Mutations in a minibinder directed at a Knr4/Smi1-like protein

Target, a Knr4/Smi1-like domain-containing protein from Erysipelotrichaceae (possibly a single domain of it): MLNELKEIEMLYMQGQKRYDEVELHPKIMQFYLKEAPVSDIEYQDVKDLMGFAFPKDLEEFYTYKNGSSSLEVVVTSKDRRYRILPLAAIIELKMYFQNKEEKNVSGKGYANIEQPNWIAFGASEDGSFLLLDTTTNDILEYQFGEQVTVEKIADNLTQLFVQTIPKLKELL

Starting binder, 76 residues: SAEEKVKKRLEKVIKKDPNEDVRELAQKILDKLNKGEITLKEALAMLPENFRNFYGLSAMGINLMFFVRDLLIASQ

The binder's fourth helix ran from target A123–F129, past R83, S69 and S70, to a helical patch containing V22, I28 and F31. The preceding loop lay against target L93, Y96 and Y110, and the first helix reached target E125. All structures and binding effects were computed, and none was measured. Each candidate was compared with the template, meaning the best design up to that point.

The first candidate carried F66Y, in the fourth helix, where phenylalanine rested against target S69, R83 and P86. Recognition of the target was predicted to improve, and this became the template. Tyrosine kept the same neighbours and formed no new hydrogen bond. Its hydroxyl may have suited the partly polar surroundings while the ring preserved the packing.

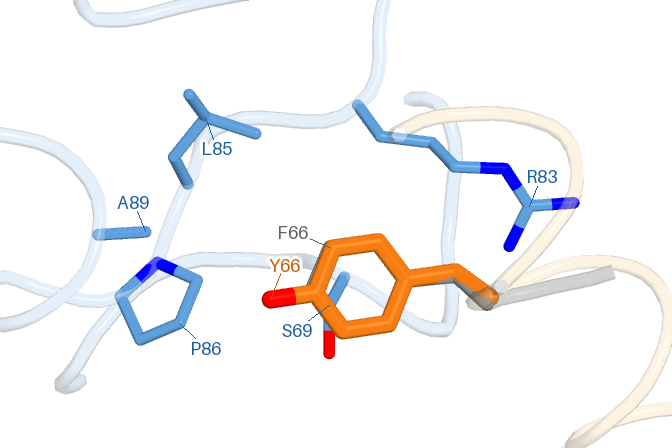
F66Y with target S69, R83, L85, P86 and A89, showing the old side chain in gray, the new one in orange and target residues in blue. Dashes in these pictures mark polar contacts in a single prediction; a bond that most other predictions lack is treated as absent in the text.

Y66A+R69Y+D70N altered that ring and two nearby residues. Binder R69 had touched target F31 and hydrogen-bonded to target S69, while binder D70 had met target I28 and S70 and formed a salt bridge with R83. Carrying these mutations, the binder formed a far weaker predicted interaction than the template. It could not be placed reliably on the target. Removing a ring and two charged groups together probably stripped this helix of its support, although their separate contributions were unresolved.

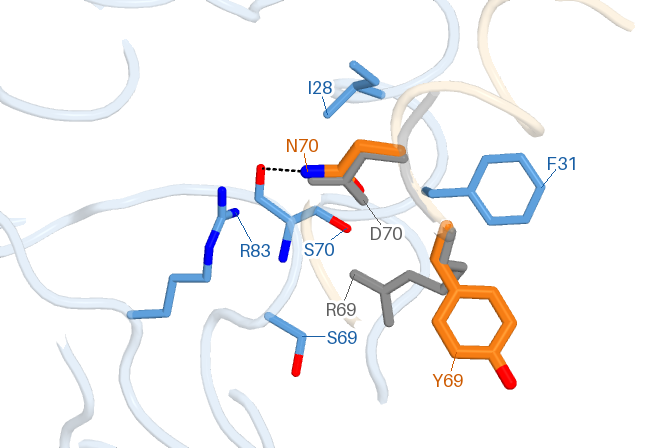
R69Y and D70N with target I28, F31, S69, S70 and R83.

A74S changed an alanine near the end of the fourth helix that touched target H25 and I28. Once it was introduced, modelled binding was neither tighter nor weaker, and the template was kept. Serine stayed against H25 and hydrogen-bonded to it through the binder backbone, but no longer met I28, perhaps an even exchange.

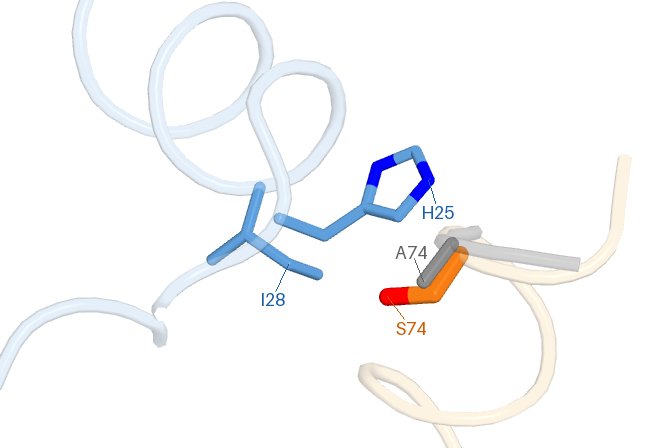
A74S with target H25 and I28.

N63A+D70W replaced the aspartate paired with target R83, along with an asparagine that hydrogen-bonded to the backbone of target A123 and lay against S124 and E125. This variant was predicted to lose a great deal of affinity, and no dependable bound arrangement emerged. Alanine has no side-chain hydrogen-bonding group, and tryptophan is bulky and uncharged, so either could have unseated the helix.

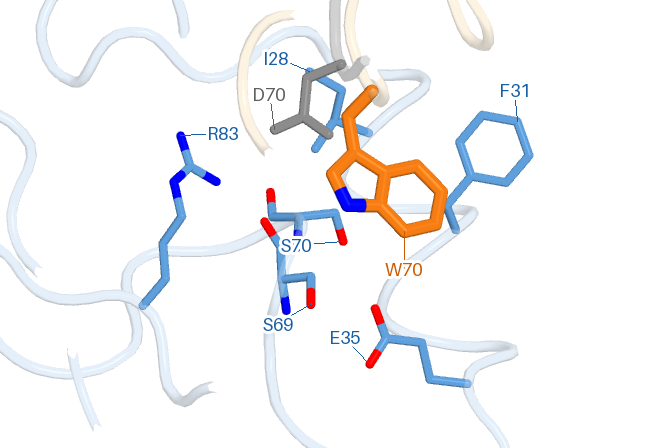
D70W with target I28, F31, E35, S69, S70 and R83.

E20L lay in the second helix, at a glutamate with no persistent target contact in the template. The variant's computed grip was no tighter or looser than before, and it was not adopted. Leucine also found no lasting partner. Binder D21 lost its salt bridge with target K108, which suggested that this pairing contributed little.

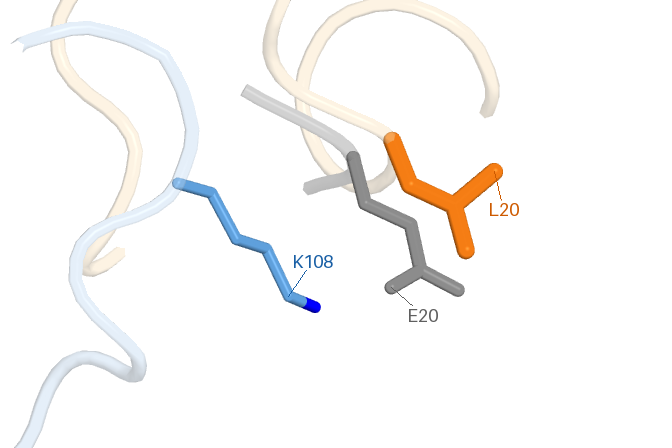
E20L with target K108.

L57Y+M60I changed a loop leucine resting on target Y96 and a fourth-helix methionine lying over target D126 and G127. With both made, predicted recognition deteriorated sharply. Tyrosine only grazed target Y96 and Y110, while isoleucine kept methionine's partners. Binder R69 lost its hydrogen bond to the backbone of target S69, and new bonds to target S124 and K27 evidently did not compensate. A poorly seated ring, or a β-branched residue early in the helix, may have shifted the binder.

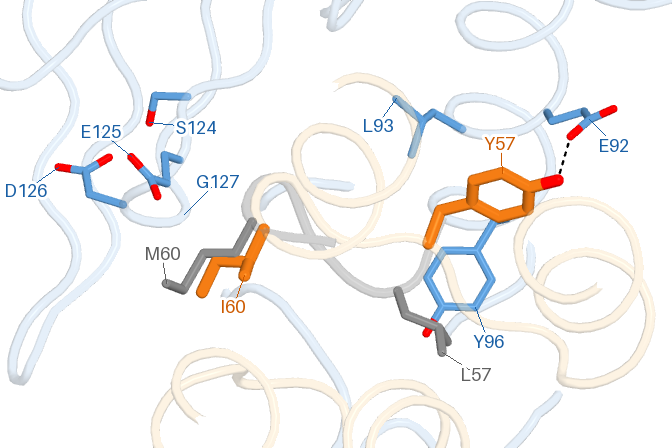
L57Y and M60I with target E92, L93, Y96 and S124–G127.

Y55N+M60Y+N63Y combined a mutation at a loop position lacking stable target contact with two at residues that together covered target A123–G127. The resulting interaction was modelled as much weaker than the template's, and the binder's position became uncertain. Two large rings may have crowded this stretch of the target, though losing Y55 could also have disturbed the binder's own loop.

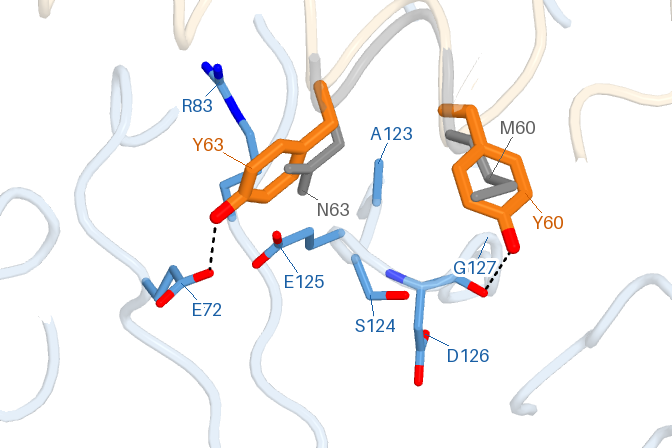
M60Y and N63Y with target E72, R83 and A123–G127.

A74E returned to the alanine beside target H25 and I28. With glutamate in place, the binder was expected to bind about as tightly as before, and alanine was retained. Glutamate kept both contacts and added a salt bridge with target R18. Such a bridge at the interface rim may barely repay the cost of displacing water, consistent with a position that also tolerated serine.

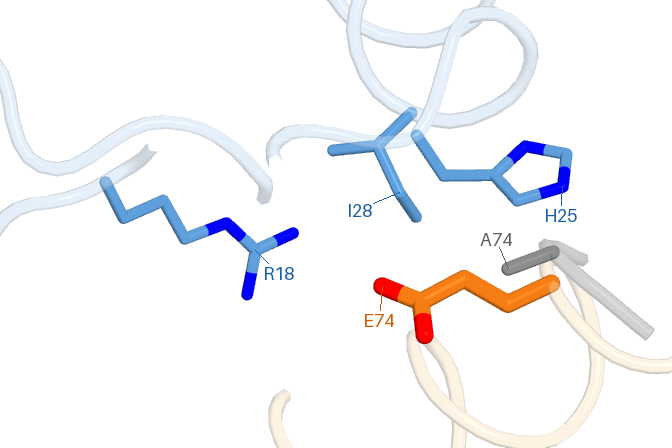
A74E with target R18, H25 and I28.

K16N+F54E+G61A involved a first-helix lysine that brushed target F144, a loop phenylalanine that brushed target Y96, and a fourth-helix glycine without lasting target contact. The variant was predicted to gain affinity and became the template. None of the new residues engaged the target consistently. However, binder L57 now reached target L93, and binder R9 no longer sat near the like-charged target R83. Alanine may have steadied the helix, but no single mutation could be credited.

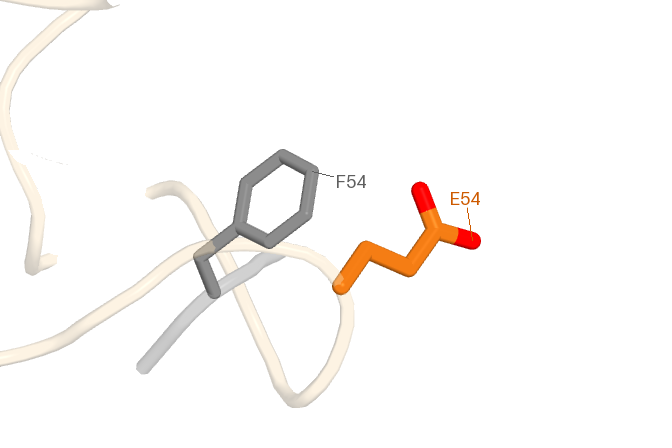
F54E, with no target residue near enough to be drawn.

N53K+N63H changed a third-helix asparagine that made no regular target contact and the asparagine bonded to the backbone of target A123. The modelled grip was looser than before, so the pair was discarded. Lysine found no partner. Histidine gave up the A123 bond, hydrogen-bonded to target E72 and R83, and lay against R83, S124 and E125. These contacts did not readily explain the decline.

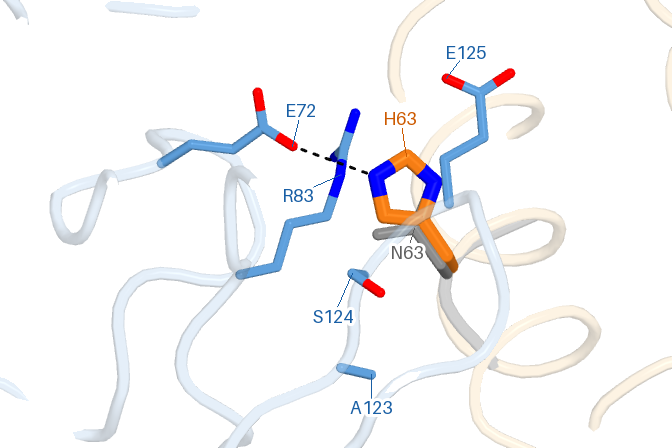
N63H with target E72, R83 and A123–E125.

D70E lengthened the binder side chain that touched target I28 and S70 and paired with R83. Recognition was predicted to deteriorate. Glutamate preserved the salt bridge and the I28 contact but lost S70, and binder R69 lost its bond to the backbone of target S69. Since the charge was unchanged, the extra methylene probably disturbed a close fit.

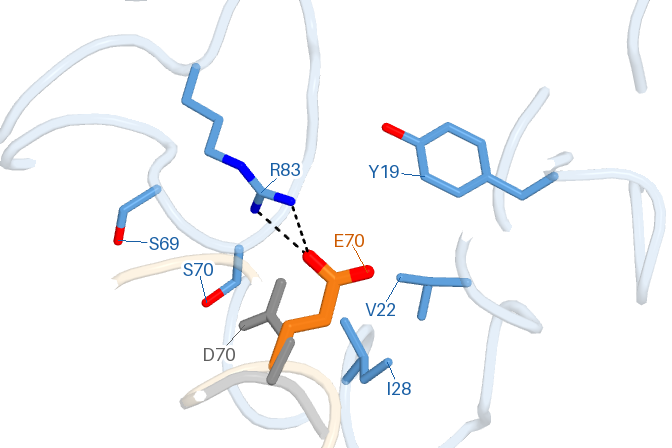
D70E with target Y19, V22, I28, S69, S70 and R83.

P48D+N63H paired replacement of a third-helix proline, which had no stable target contact, with the same exchange of the asparagine bonded to target A123. Carrying both, the binder formed a stronger computed interaction and became the template. Aspartate stayed clear of the target, while histidine hydrogen-bonded to target E72 and rested against R83, S124 and E125. Binder F51 gained contact with target A89 and E92, and binder K5 bonded to the backbone of target D20. Because N63H had appeared in both a decline and a gain, the accompanying mutation seemed to matter, with P48D perhaps repositioning the third helix.

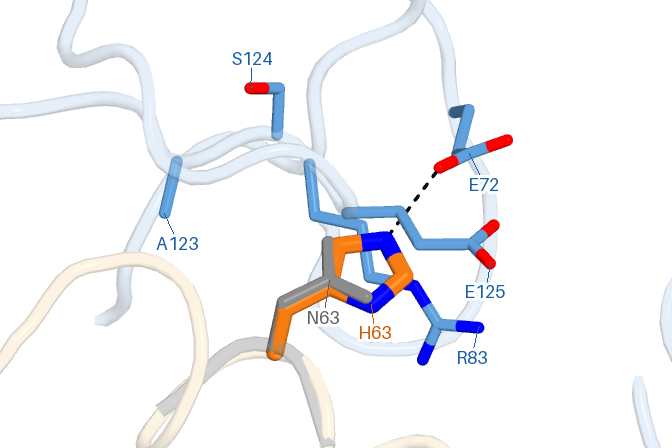
N63H with target E72, R83 and A123–E125.

R9G removed a first-helix arginine that lay against target E125 and formed a salt bridge with it. Once it was introduced, predicted binding became weaker. Glycine made no lasting contact, and the bond from binder K5 to target D20 also disappeared. Both the lost charge pair and glycine's low helix propensity plausibly contributed.

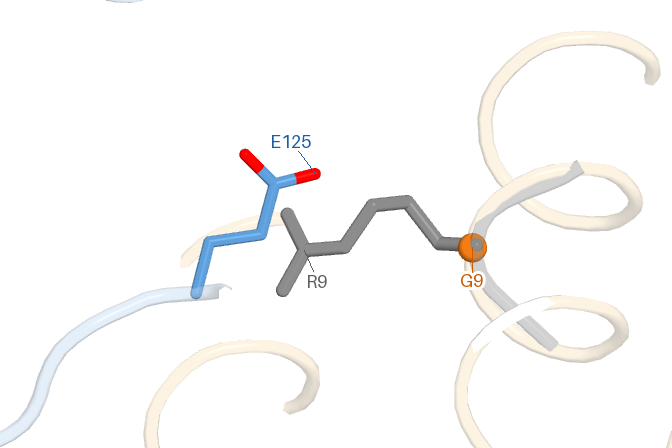
R9G with target E125.

N16D placed a negative charge on a first-helix residue that only skimmed target F144. The variant was expected to keep the template's affinity and was not carried forward. Aspartate skimmed F144 in the same way, suggesting that this position was too peripheral for the charge to matter.

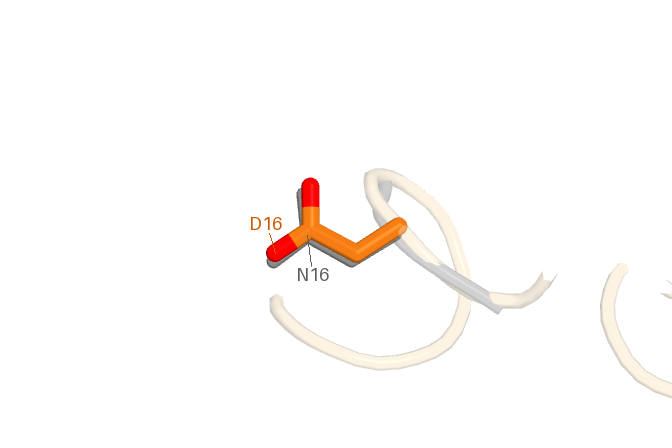
N16D, with no target residue close enough to be shown.

I73T+A74E changed an isoleucine nestled against target K27, I28 and F31 and the adjacent alanine, which touched target H25 and bonded to it through the backbone. The predicted grip was far looser than before. Threonine retained only F31, and glutamate lay against K27 and F31. Binder D70 gained hydrogen bonds to target S70, but binder H63 lost target E72 and binder Y66 lost target S69. As A74E alone had been tolerated on an earlier template, the smaller, more polar residue at 73 was the likelier cause.

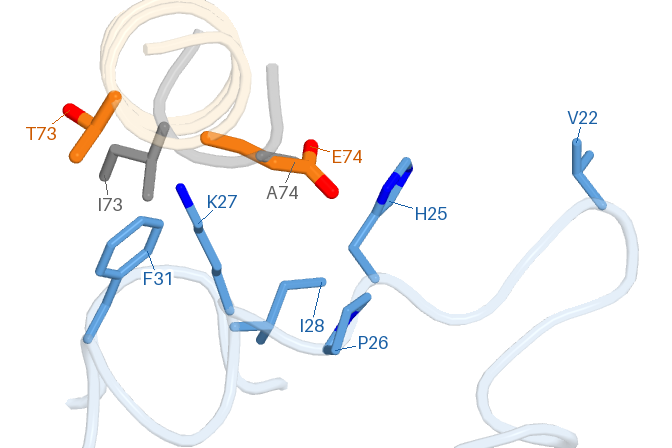
I73T and A74E with target V22, H25, P26, K27, I28 and F31.

The best design overall carried K16N+P48D+F54E+G61A+N63H+F66Y. It was predicted to bind far better than the starting binder, and its interface was modelled with confidence.

Final sequence: SAEEKVKKRLEKVIKNDPNEDVRELAQKILDKLNKGEITLKEALAMLDENFRNEYGLSAMAIHLMYFVRDLLIASQ

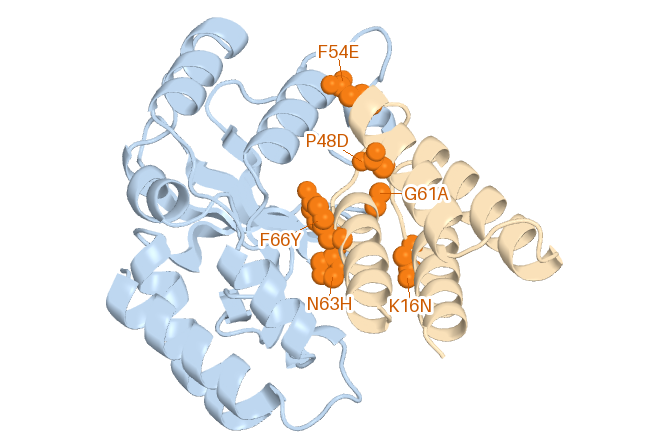
The final complex, with the target in pale blue, the binder in pale orange and side chains that differ from the start as orange spheres.

Taken together, the predictions favored a closely fitted fourth helix: tyrosine at 66 against target S69 and P86, aspartate at 70 paired with target R83, and hydrophobic isoleucine at 73 against target I28 and F31. Binder R9 supplied a useful positive charge opposite target E125. Binder L57 near target L93 and Y96, M60 over target D126 and G127, and R69 bonded to target S69 also supported the modelled interface, although they were only changed in combinations. Position 63 accommodated a polar hydrogen-bonding residue, asparagine or, depending on context, histidine. Binder positions 16, 20 and 74 tolerated some variation. The predictions argued against lengthening D70 or removing R9, and against combinations that made I73 smaller and polar or put bulky aromatics at 57, 60, 63, 69 or 70.